Scientist: The target is the ParE toxin of the type II toxin-antitoxin system parDE, from Alphaproteobacteria: MAKLIVSPQAELDTATIVAMLTDTAGTSVAERYRRDFEELFERFTKFPTSGSPRRSLSRYARIGVVAPYVVIYEHRGETVRIVRVLDGRRNITRKLVRE

The starting antibody Fv, numbered sequentially along its heavy (H:) and light (L:) chains, is: VH: EVQLQQSGPELVKPGASVKMSCKASGYTFTDYVMHWVKQKPGQGLEWIGFIDLYFDIIKYNEKFKGKATLTSDKSSSTAYMELSSLTSKDSAVYYCARQSRADPSLDYWGQGTTLTVSS VL: DVLMTQTPLSLPVSLGDQASISCRSSQSLQYSKGLNLLEWYLQKPGQSPKLLIYKASYRYSGVPDRFSGSGSGTDFTLKISRVEAEDLGVYYCFQTLQSPKTFGGGTKLEIK

A model of the two together, with the target as the first chain:
């Protein structure tokens, strides 16, 4: 199993999404998304290459999906680093990812 | 390009009802939340409520319950707000605004619909 | 309801000045550590409001870097490092943590 690192930006991304969903859709929906993100991150530690490559973002960048959100991560050696959790319909650029 | 095109100005008598529209384009209407906001002439902004088109949830500011009714037509990508039992206090510009999917901010606004309630 | 108090109500400036606008809430807007659900909007004359800042300090896409937001809890500040003519209008803070969602009363940025 790879080592999981969740970046401060990805933690904030996830918390923001959960806060918004709690407000608009209720606690039950928000908790389902929180669990889905956590489960996807865990899956990447077991299957680090399961996400689709996204070389336009970086050499090691890959993406996974919890619709409508995309999870951007990097896999290097025995490390999976969750970089961002973003709206999948946005134009996702290197600049946006590195904010 | 994301656009929210609101219906034209309304001049109505007290006691009447009005239904204004907000037609969305440039994005998948049913994936987002639509808010409505009131602005009296020369005054600040007041949140009315939202319709969440993804989860099918409607939420009102308590002040506007019984005054405003939010609906939508998903096939035409149009949100509606009906205001009932109109008085001069309802004279205002009314905006629709789309909520972002990643945070609660209102990232796109319609141009506003001016309502004048006059005897 | 969360009361949002903006100061000043009117802020006369010369072009090129720094401007600072305060927003104070009657309750904390902190959802979790580092996350405050406070936004800033600019309404230029004759236009609808436009999003400037969300989550207290994050600039919306296309917003110039002369705009910055700061603060946490109940006290928030919007700063404009060098006011330009296009920045004139009314600024509103907006809280989205508690229902009903509430706006501040507005701050009019205008030429001296």

Colleague: All structures and binding changes here are predicted, not measured.

Scientist: L:Lys55 rests against the target's Thr16, and L:Thr96 grazes its Asp23. Does changing L:Lys55 to His and L:Thr96 to Tyr weaken the interaction?

Colleague: Yes, the predicted interaction weakens sharply. No reliable pose emerges, so the contacts offer no explanation.

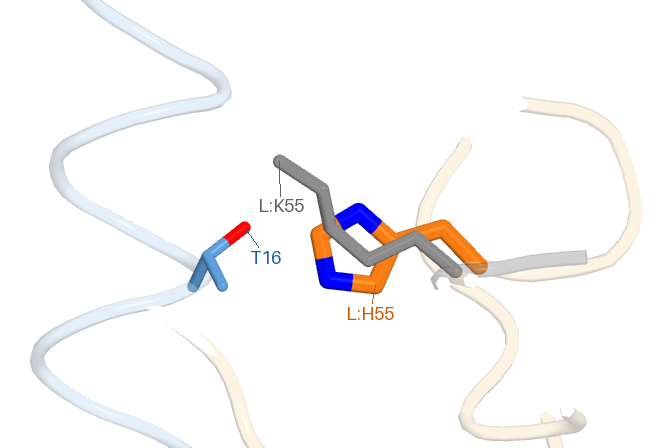
L:Lys55 to His near Thr16, with old side chains gray, new ones orange and target residues blue. Only one of the repeated predictions is pictured each time, with dashes for its possible hydrogen bonds; the discussion ignores those that don't recur across predictions.

Scientist: Would binding be better or worse after H:Tyr32 to Asp and L:Leu35 to Ile? The tyrosine makes no lasting contact, while the leucine meets the target's Leu12 and Ala15.

Colleague: Worse, by prediction. Isoleucine keeps both contacts, but H:Asp32 lands near the target's Asp87, which loses its salt bridge to H:Arg101. Charge repulsion may be responsible.

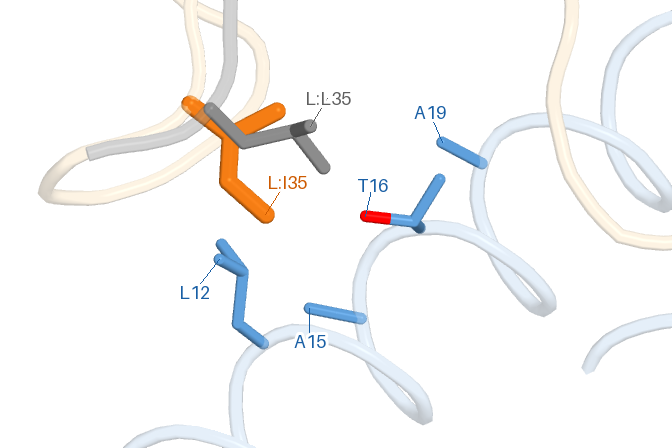
L:Leu35 to Ile, with the target's Leu12, Ala15, Thr16 and Ala19.

Scientist: Suppose we change H:Tyr32 to Pro and H:Pro104, which sits on the target's Met20, to Trp. What happens?

Colleague: Binding would probably weaken. Tryptophan reaches the target's Thr16 as well as Met20, and H:Pro32 finds no steady partner. H:Arg101 again loses its salt bridge, perhaps because the loops shift.

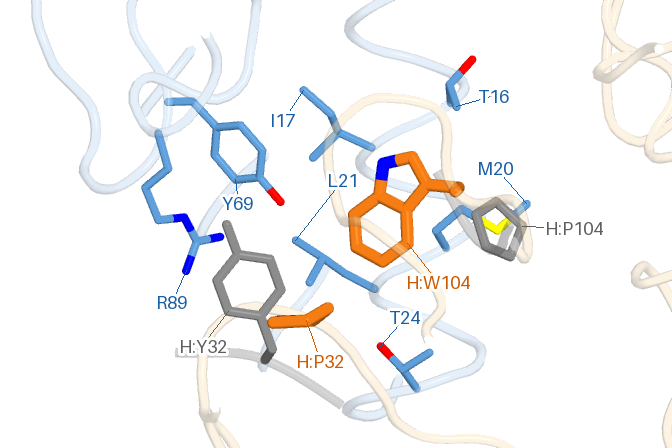
H:Pro104 to Trp and H:Tyr32 to Pro, with target residues including Thr16 and Met20.

Scientist: H:Arg101 pairs with the target's Asp87 beside its Arg89, and L:Tyr58 covers its Leu12. Is a labmate right that changing H:Arg101 to Trp and L:Tyr58 to Ile gives poorer binding than the running best?

Colleague: Yes, far poorer in the model. Tryptophan spreads over the target's Pro68, Tyr69, Asp87 and Arg89 but cannot form a salt bridge, and isoleucine lets go of Leu12. Either loss could matter.

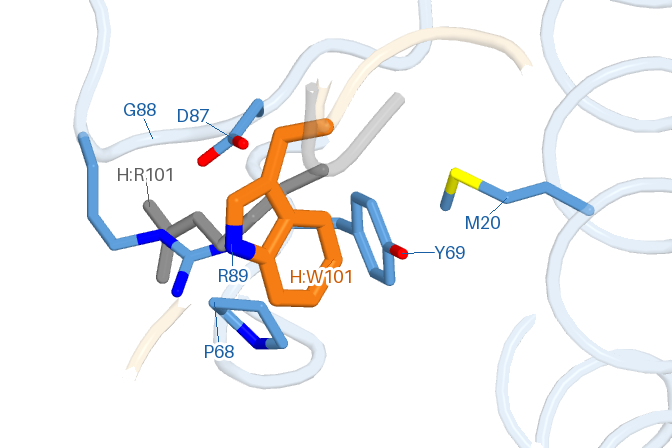
H:Arg101 to Trp, with target residues including Tyr69, Asp87 and Arg89.

Scientist: H:Tyr54 brushes the target's Tyr33, and H:Ala102 its Thr16 and Met20. Does H:Tyr54 to Val with H:Ala102 to Pro weaken the interaction?

Colleague: Yes, it is predicted to. Valine has no steady contact, and proline lies against the target's Arg90. It may constrain the CDR-H3 loop unhelpfully.

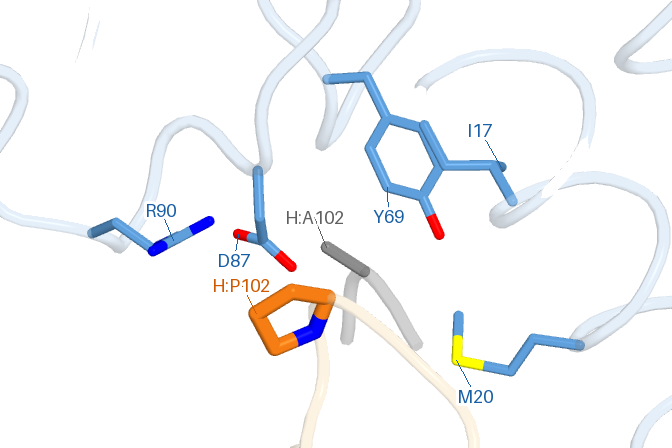
H:Ala102 to Pro, with target residues including Met20 and Arg90.

Scientist: H:Asp31 and H:Arg101 form salt bridges to the target's Arg89 and Asp87, respectively. Better or worse after H:Asp31 to Phe and H:Arg101 to Ser?

Colleague: Worse, the model suggests. Phenylalanine lies against Arg89 with a backbone hydrogen bond, and serine hydrogen-bonds to Asp87. These neutral contacts apparently cannot replace both charge pairs.

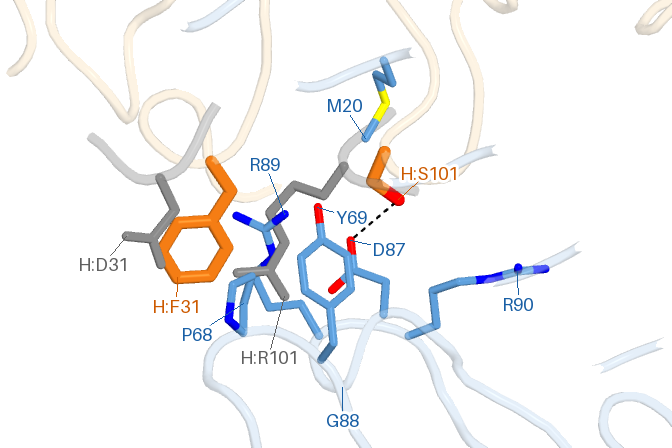
H:Arg101 to Ser and H:Asp31 to Phe, with target residues including Asp87 and Arg89.

Scientist: Suppose we change H:Pro104 to Ser and L:Lys101 to Ser. They currently meet the target's Met20 and Asp23.

Colleague: Binding would probably weaken greatly, and the mutant has no dependable pose. Giving up a nonpolar contact and a salt bridge together is a plausible cause.

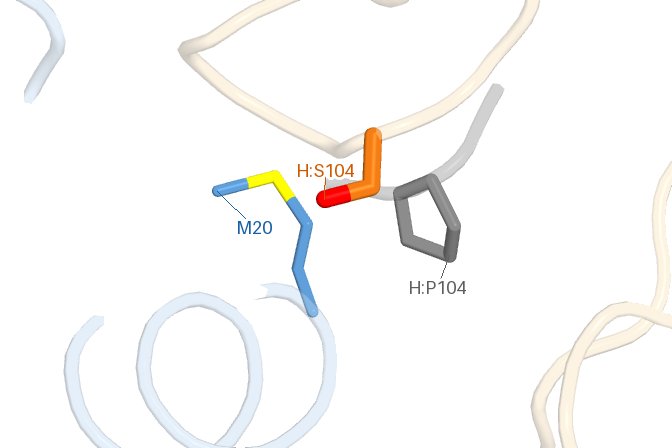
H:Pro104 to Ser near the target's Met20, with the mutant overlaid on the earlier pose.

Scientist: L:Gly34 and L:Leu37 only skim the target's Leu12 and Ala19. My labmate expects poorer binding from L:Gly34 to Asn with L:Leu37 to Arg. Do you agree?

Colleague: The prediction does. Asparagine stays peripheral, while arginine presses on Ala19. That nonpolar side chain offers nothing to balance a charge, which may be the problem.

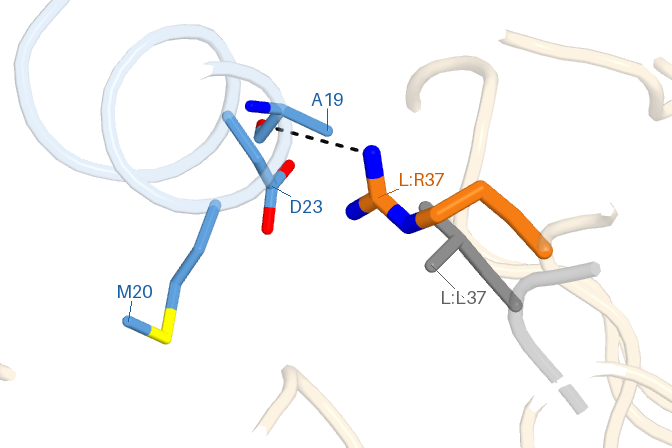
L:Leu37 to Arg, with the target's Ala19, Met20 and Asp23.

Scientist: H:Asp52 lightly touches the target's Thr24, and H:Asp103 its Thr16 and Met20. Does H:Asp52 to Asn with H:Asp103 to Trp weaken the interaction?

Colleague: Yes, computed binding weakens. Yet asparagine hydrogen-bonds to Thr24, including its backbone, and tryptophan settles against Thr16. The contacts alone don't explain the decline.

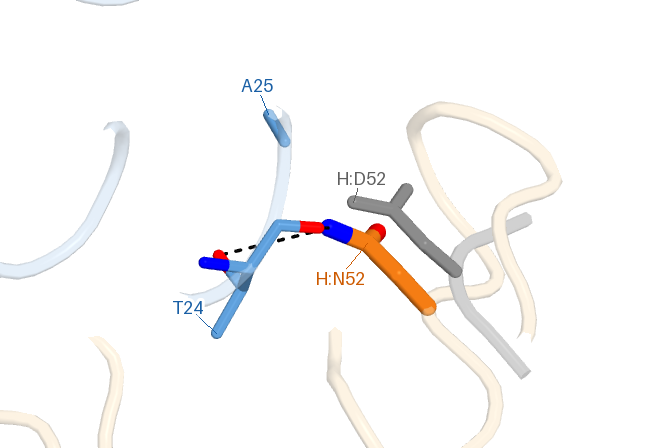
H:Asp52 to Asn, with the target's Thr24 and Ala25.

Scientist: L:Tyr31 lies on the target's Ala19, and L:Leu35 on its Leu12 and Ala15. Better or worse after L:Tyr31 to Phe and L:Leu35 to Tyr?

Colleague: Much worse, as modelled. Phenylalanine adds the target's Ala15 and Val18, and tyrosine adds its Thr16 and Ala19. More contact need not mean better fit, and two rings may crowd this helix.

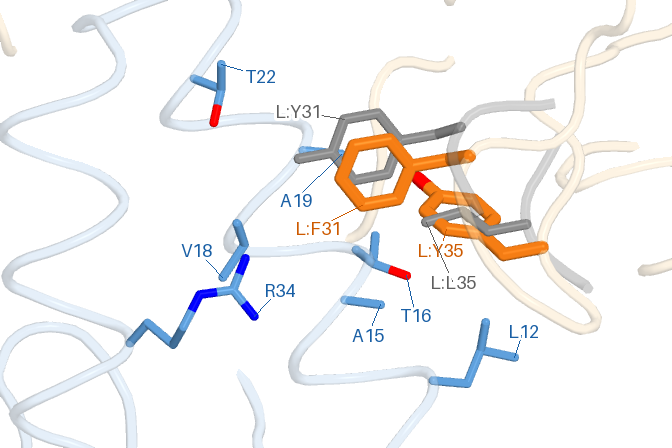
L:Leu35 to Tyr and L:Tyr31 to Phe, with target residues including Leu12, Ala15 and Ala19.

Scientist: Suppose we change L:Tyr31 to Met and L:Lys55 to Pro, at the contacts with the target's Ala19 and Thr16.

Colleague: Binding would probably weaken. Methionine keeps Ala19, but proline loses Thr16, and H:Arg101 loses its salt bridge. Lysine's reach may be useful here.

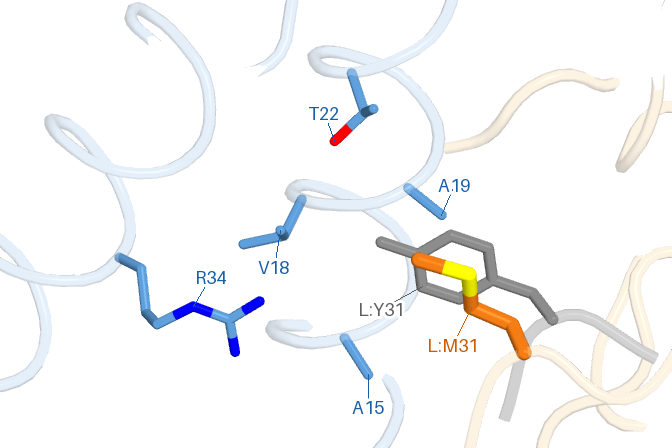
L:Tyr31 to Met, with target residues including Val18 and Ala19.

Scientist: Back at the target's Ala19, Leu12 and Ala15, is it true that L:Tyr31 to Phe with L:Leu35 to Phe binds more poorly than the running best?

Colleague: Yes, in the prediction. L:Phe35 touches the same residues as L:Tyr35 did, but the decline is milder. Only a hydroxyl separates those mutants, so it seems poorly accommodated there.

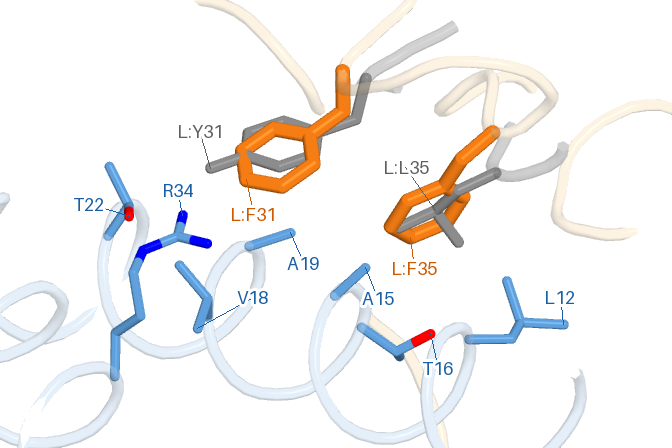
L:Leu35 to Phe and L:Tyr31 to Phe, with target residues including Leu12, Thr16 and Ala19.

Scientist: H:Phe55 covers the target's Leu21, Ala25 and Val29. Does H:Phe55 to Ile, with L:Tyr31 to Phe over the target's Ala19, weaken the interaction?

Colleague: Yes, severely by prediction, leaving no trustworthy pose. Isoleucine may be too small for that hydrophobic patch, though every mutant carrying L:Phe31 has fared poorly.

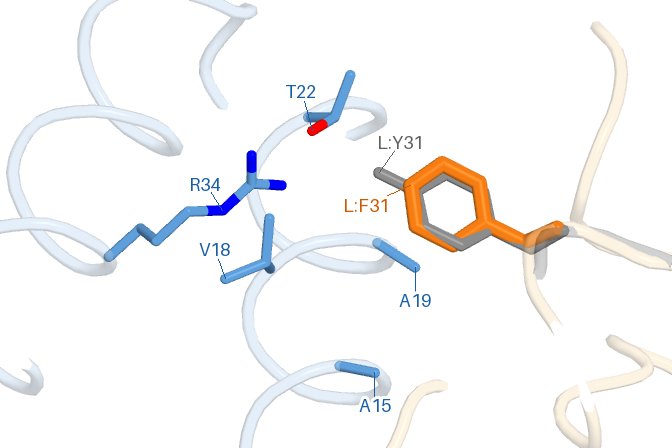
L:Tyr31 to Phe near the target's Val18 and Ala19, with the mutant overlaid on the earlier pose.

Scientist: H:Gln99 just reaches the target's Met20 and Thr24, and L:Leu37 its Ala19. Better or worse after H:Gln99 to Gly and L:Leu37 to Val?

Colleague: Far worse, the model says. Neither smaller residue holds a contact, and H:Arg101 no longer lies snugly against the target's Asp87 and Arg89. The originals may support the loops from beneath.

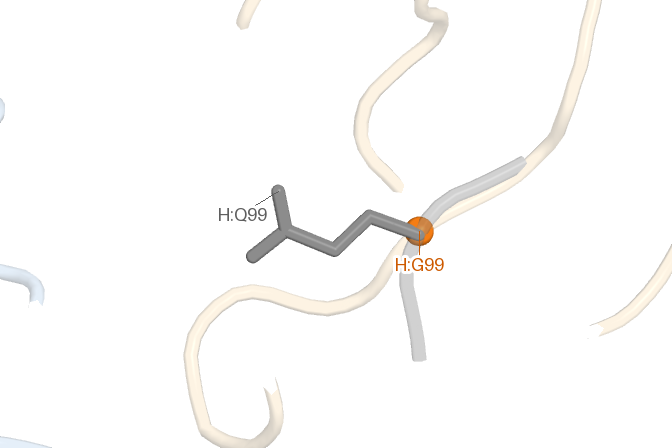
H:Gln99 to Gly, with the old binder overlaid on the new pose and no target residue close enough to draw.

Scientist: Suppose we change H:Asp52 to Asn and H:Asp103 to Thr, where the aspartates graze the target's Thr24, Thr16 and Met20.

Colleague: Binding would likely improve, and this becomes the running best. Asparagine again hydrogen-bonds to Thr24, its amide able to donate where aspartate cannot. H:Val33 also meets Thr24, although L:Tyr58 leaves the target's Leu12. Threonine touches only lightly. The earlier H:Asn52 mutant differed only in having H:Trp103, so the smaller residue appears to suit that position better.

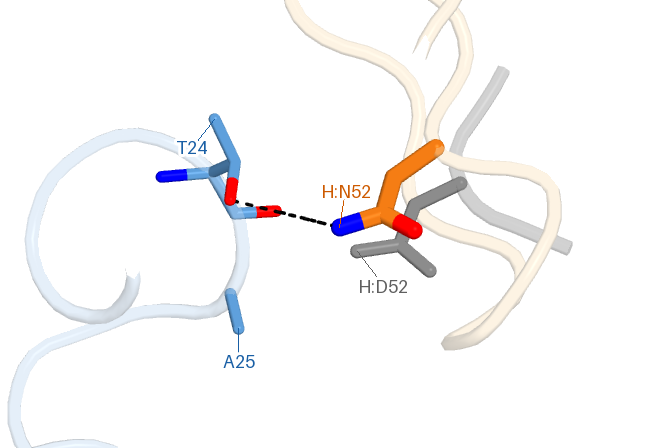
H:Asp52 to Asn beside the target's Thr24 and Ala25.

Scientist: In this new running best, H:Asp31 pairs with the target's Arg89, and H:Ala102 skims its Thr16, Met20 and Arg90. Is my labmate right to expect poorer binding from H:Asp31 to Lys with H:Ala102 to Ile?

Colleague: Yes, predicted binding falls. Isoleucine leans on Arg90, while lysine puts a positive charge beside Arg89, probably turning attraction into repulsion.

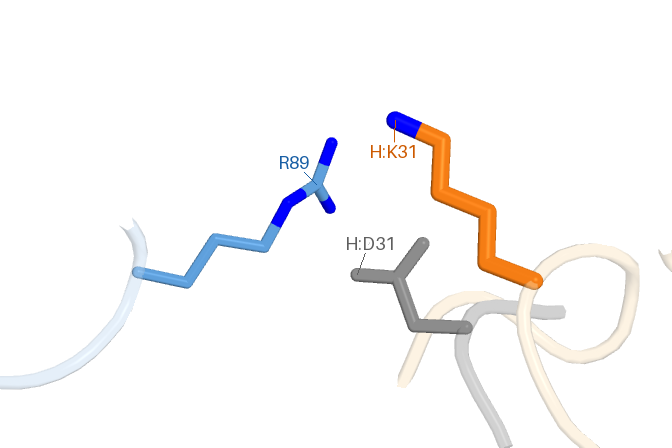
H:Asp31 to Lys beside the target's Arg89.

Scientist: Does H:Ala102 to Thr with L:Leu35 to Asn weaken the interaction? The alanine has those light contacts, and the leucine meets the target's Leu12 and Ala15.

Colleague: Yes, in the model. Threonine reaches the target's Ile17, Tyr69 and Asp87. Asparagine keeps Leu12 and hydrogen-bonds to its Thr16, but loses Ala15. H:Pro104 also leaves the target's Met20, and H:Phe55 its Leu21, so lost nonpolar contact may outweigh the gains.

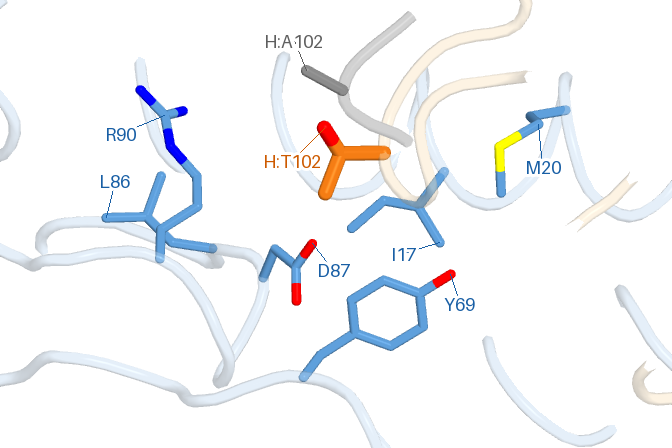
H:Ala102 to Thr, with target residues including Ile17, Tyr69 and Asp87.

Scientist: H:Ser100 and L:Gly34 hardly touch the target's Met20 and Leu12. Better or worse after H:Ser100 to Glu and L:Gly34 to Asn?

Colleague: Better, by prediction, so both are kept. Both residues stay marginal, but H:Arg101 gains the target's Pro68 and a backbone hydrogen bond to its Tyr69, while H:Thr103 settles on its Thr16. H:Phe55 loses the target's Leu21, and H:Asp31 sits less closely against its Arg89. The benefit may come indirectly through loop shape, and neither change can be credited alone.

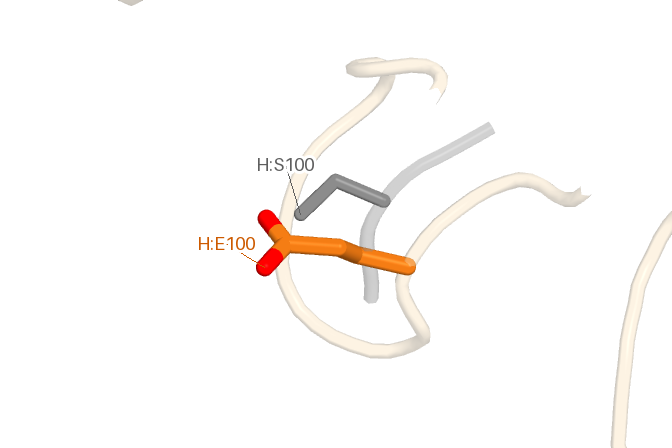
H:Ser100 to Glu, with no target residue close enough to draw.

Scientist: Which design is best overall?

Colleague: That one, carrying H:Asp52 to Asn, H:Asp103 to Thr, H:Ser100 to Glu and L:Gly34 to Asn. It is predicted to bind far better than the start, with a confidently modelled interface: VH: EVQLQQSGPELVKPGASVKMSCKASGYTFTDYVMHWVKQKPGQGLEWIGFINLYFDIIKYNEKFKGKATLTSDKSSSTAYMELSSLTSKDSAVYYCARQERATPSLDYWGQGTTLTVSS VL: DVLMTQTPLSLPVSLGDQASISCRSSQSLQYSKNLNLLEWYLQKPGQSPKLLIYKASYRYSGVPDRFSGSGSGTDFTLKISRVEAEDLGVYYCFQTLQSPKTFGGGTKLEIK

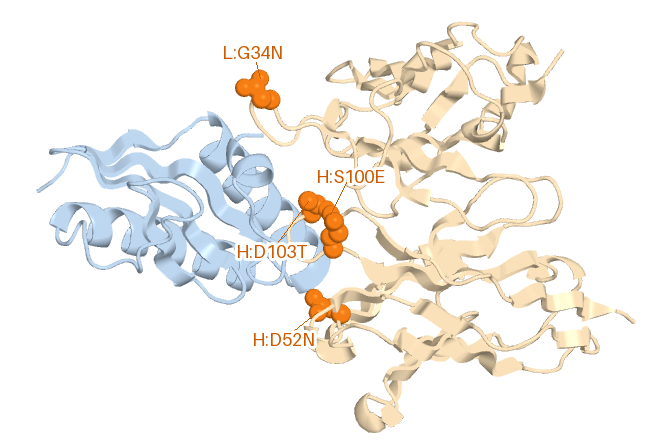
The final complex, with the target pale blue, the binder pale orange and changed side chains as orange spheres.

Scientist: What does this target want from a binder?

Colleague: The predictions favor complementary charges: H:Asp31 for the target's Arg89, H:Arg101 for its Asp87, and L:Lys101 and H:Lys59 for its Asp23.

They also favor closely fitting, largely nonpolar contacts along its helices: H:Phe55 and H:Ile57 around Ala25, H:Phe50 and H:Val33 on Thr24, H:Pro104 on Met20, L:Tyr31 on Ala19, and L:Leu35 and L:Tyr58 on Leu12. L:Lys55 and the small H:Thr103 meet the target's Thr16, and H:Asn52 offers a hydrogen-bond donor to its Thr24 backbone.

They disfavor adding like charges near the target's Asp87 or Arg89, bulky rings at L:35 or H:103, and shrinking H:Gln99 and L:Leu37 together. Since changes came in pairs, most single-position preferences remain inferences.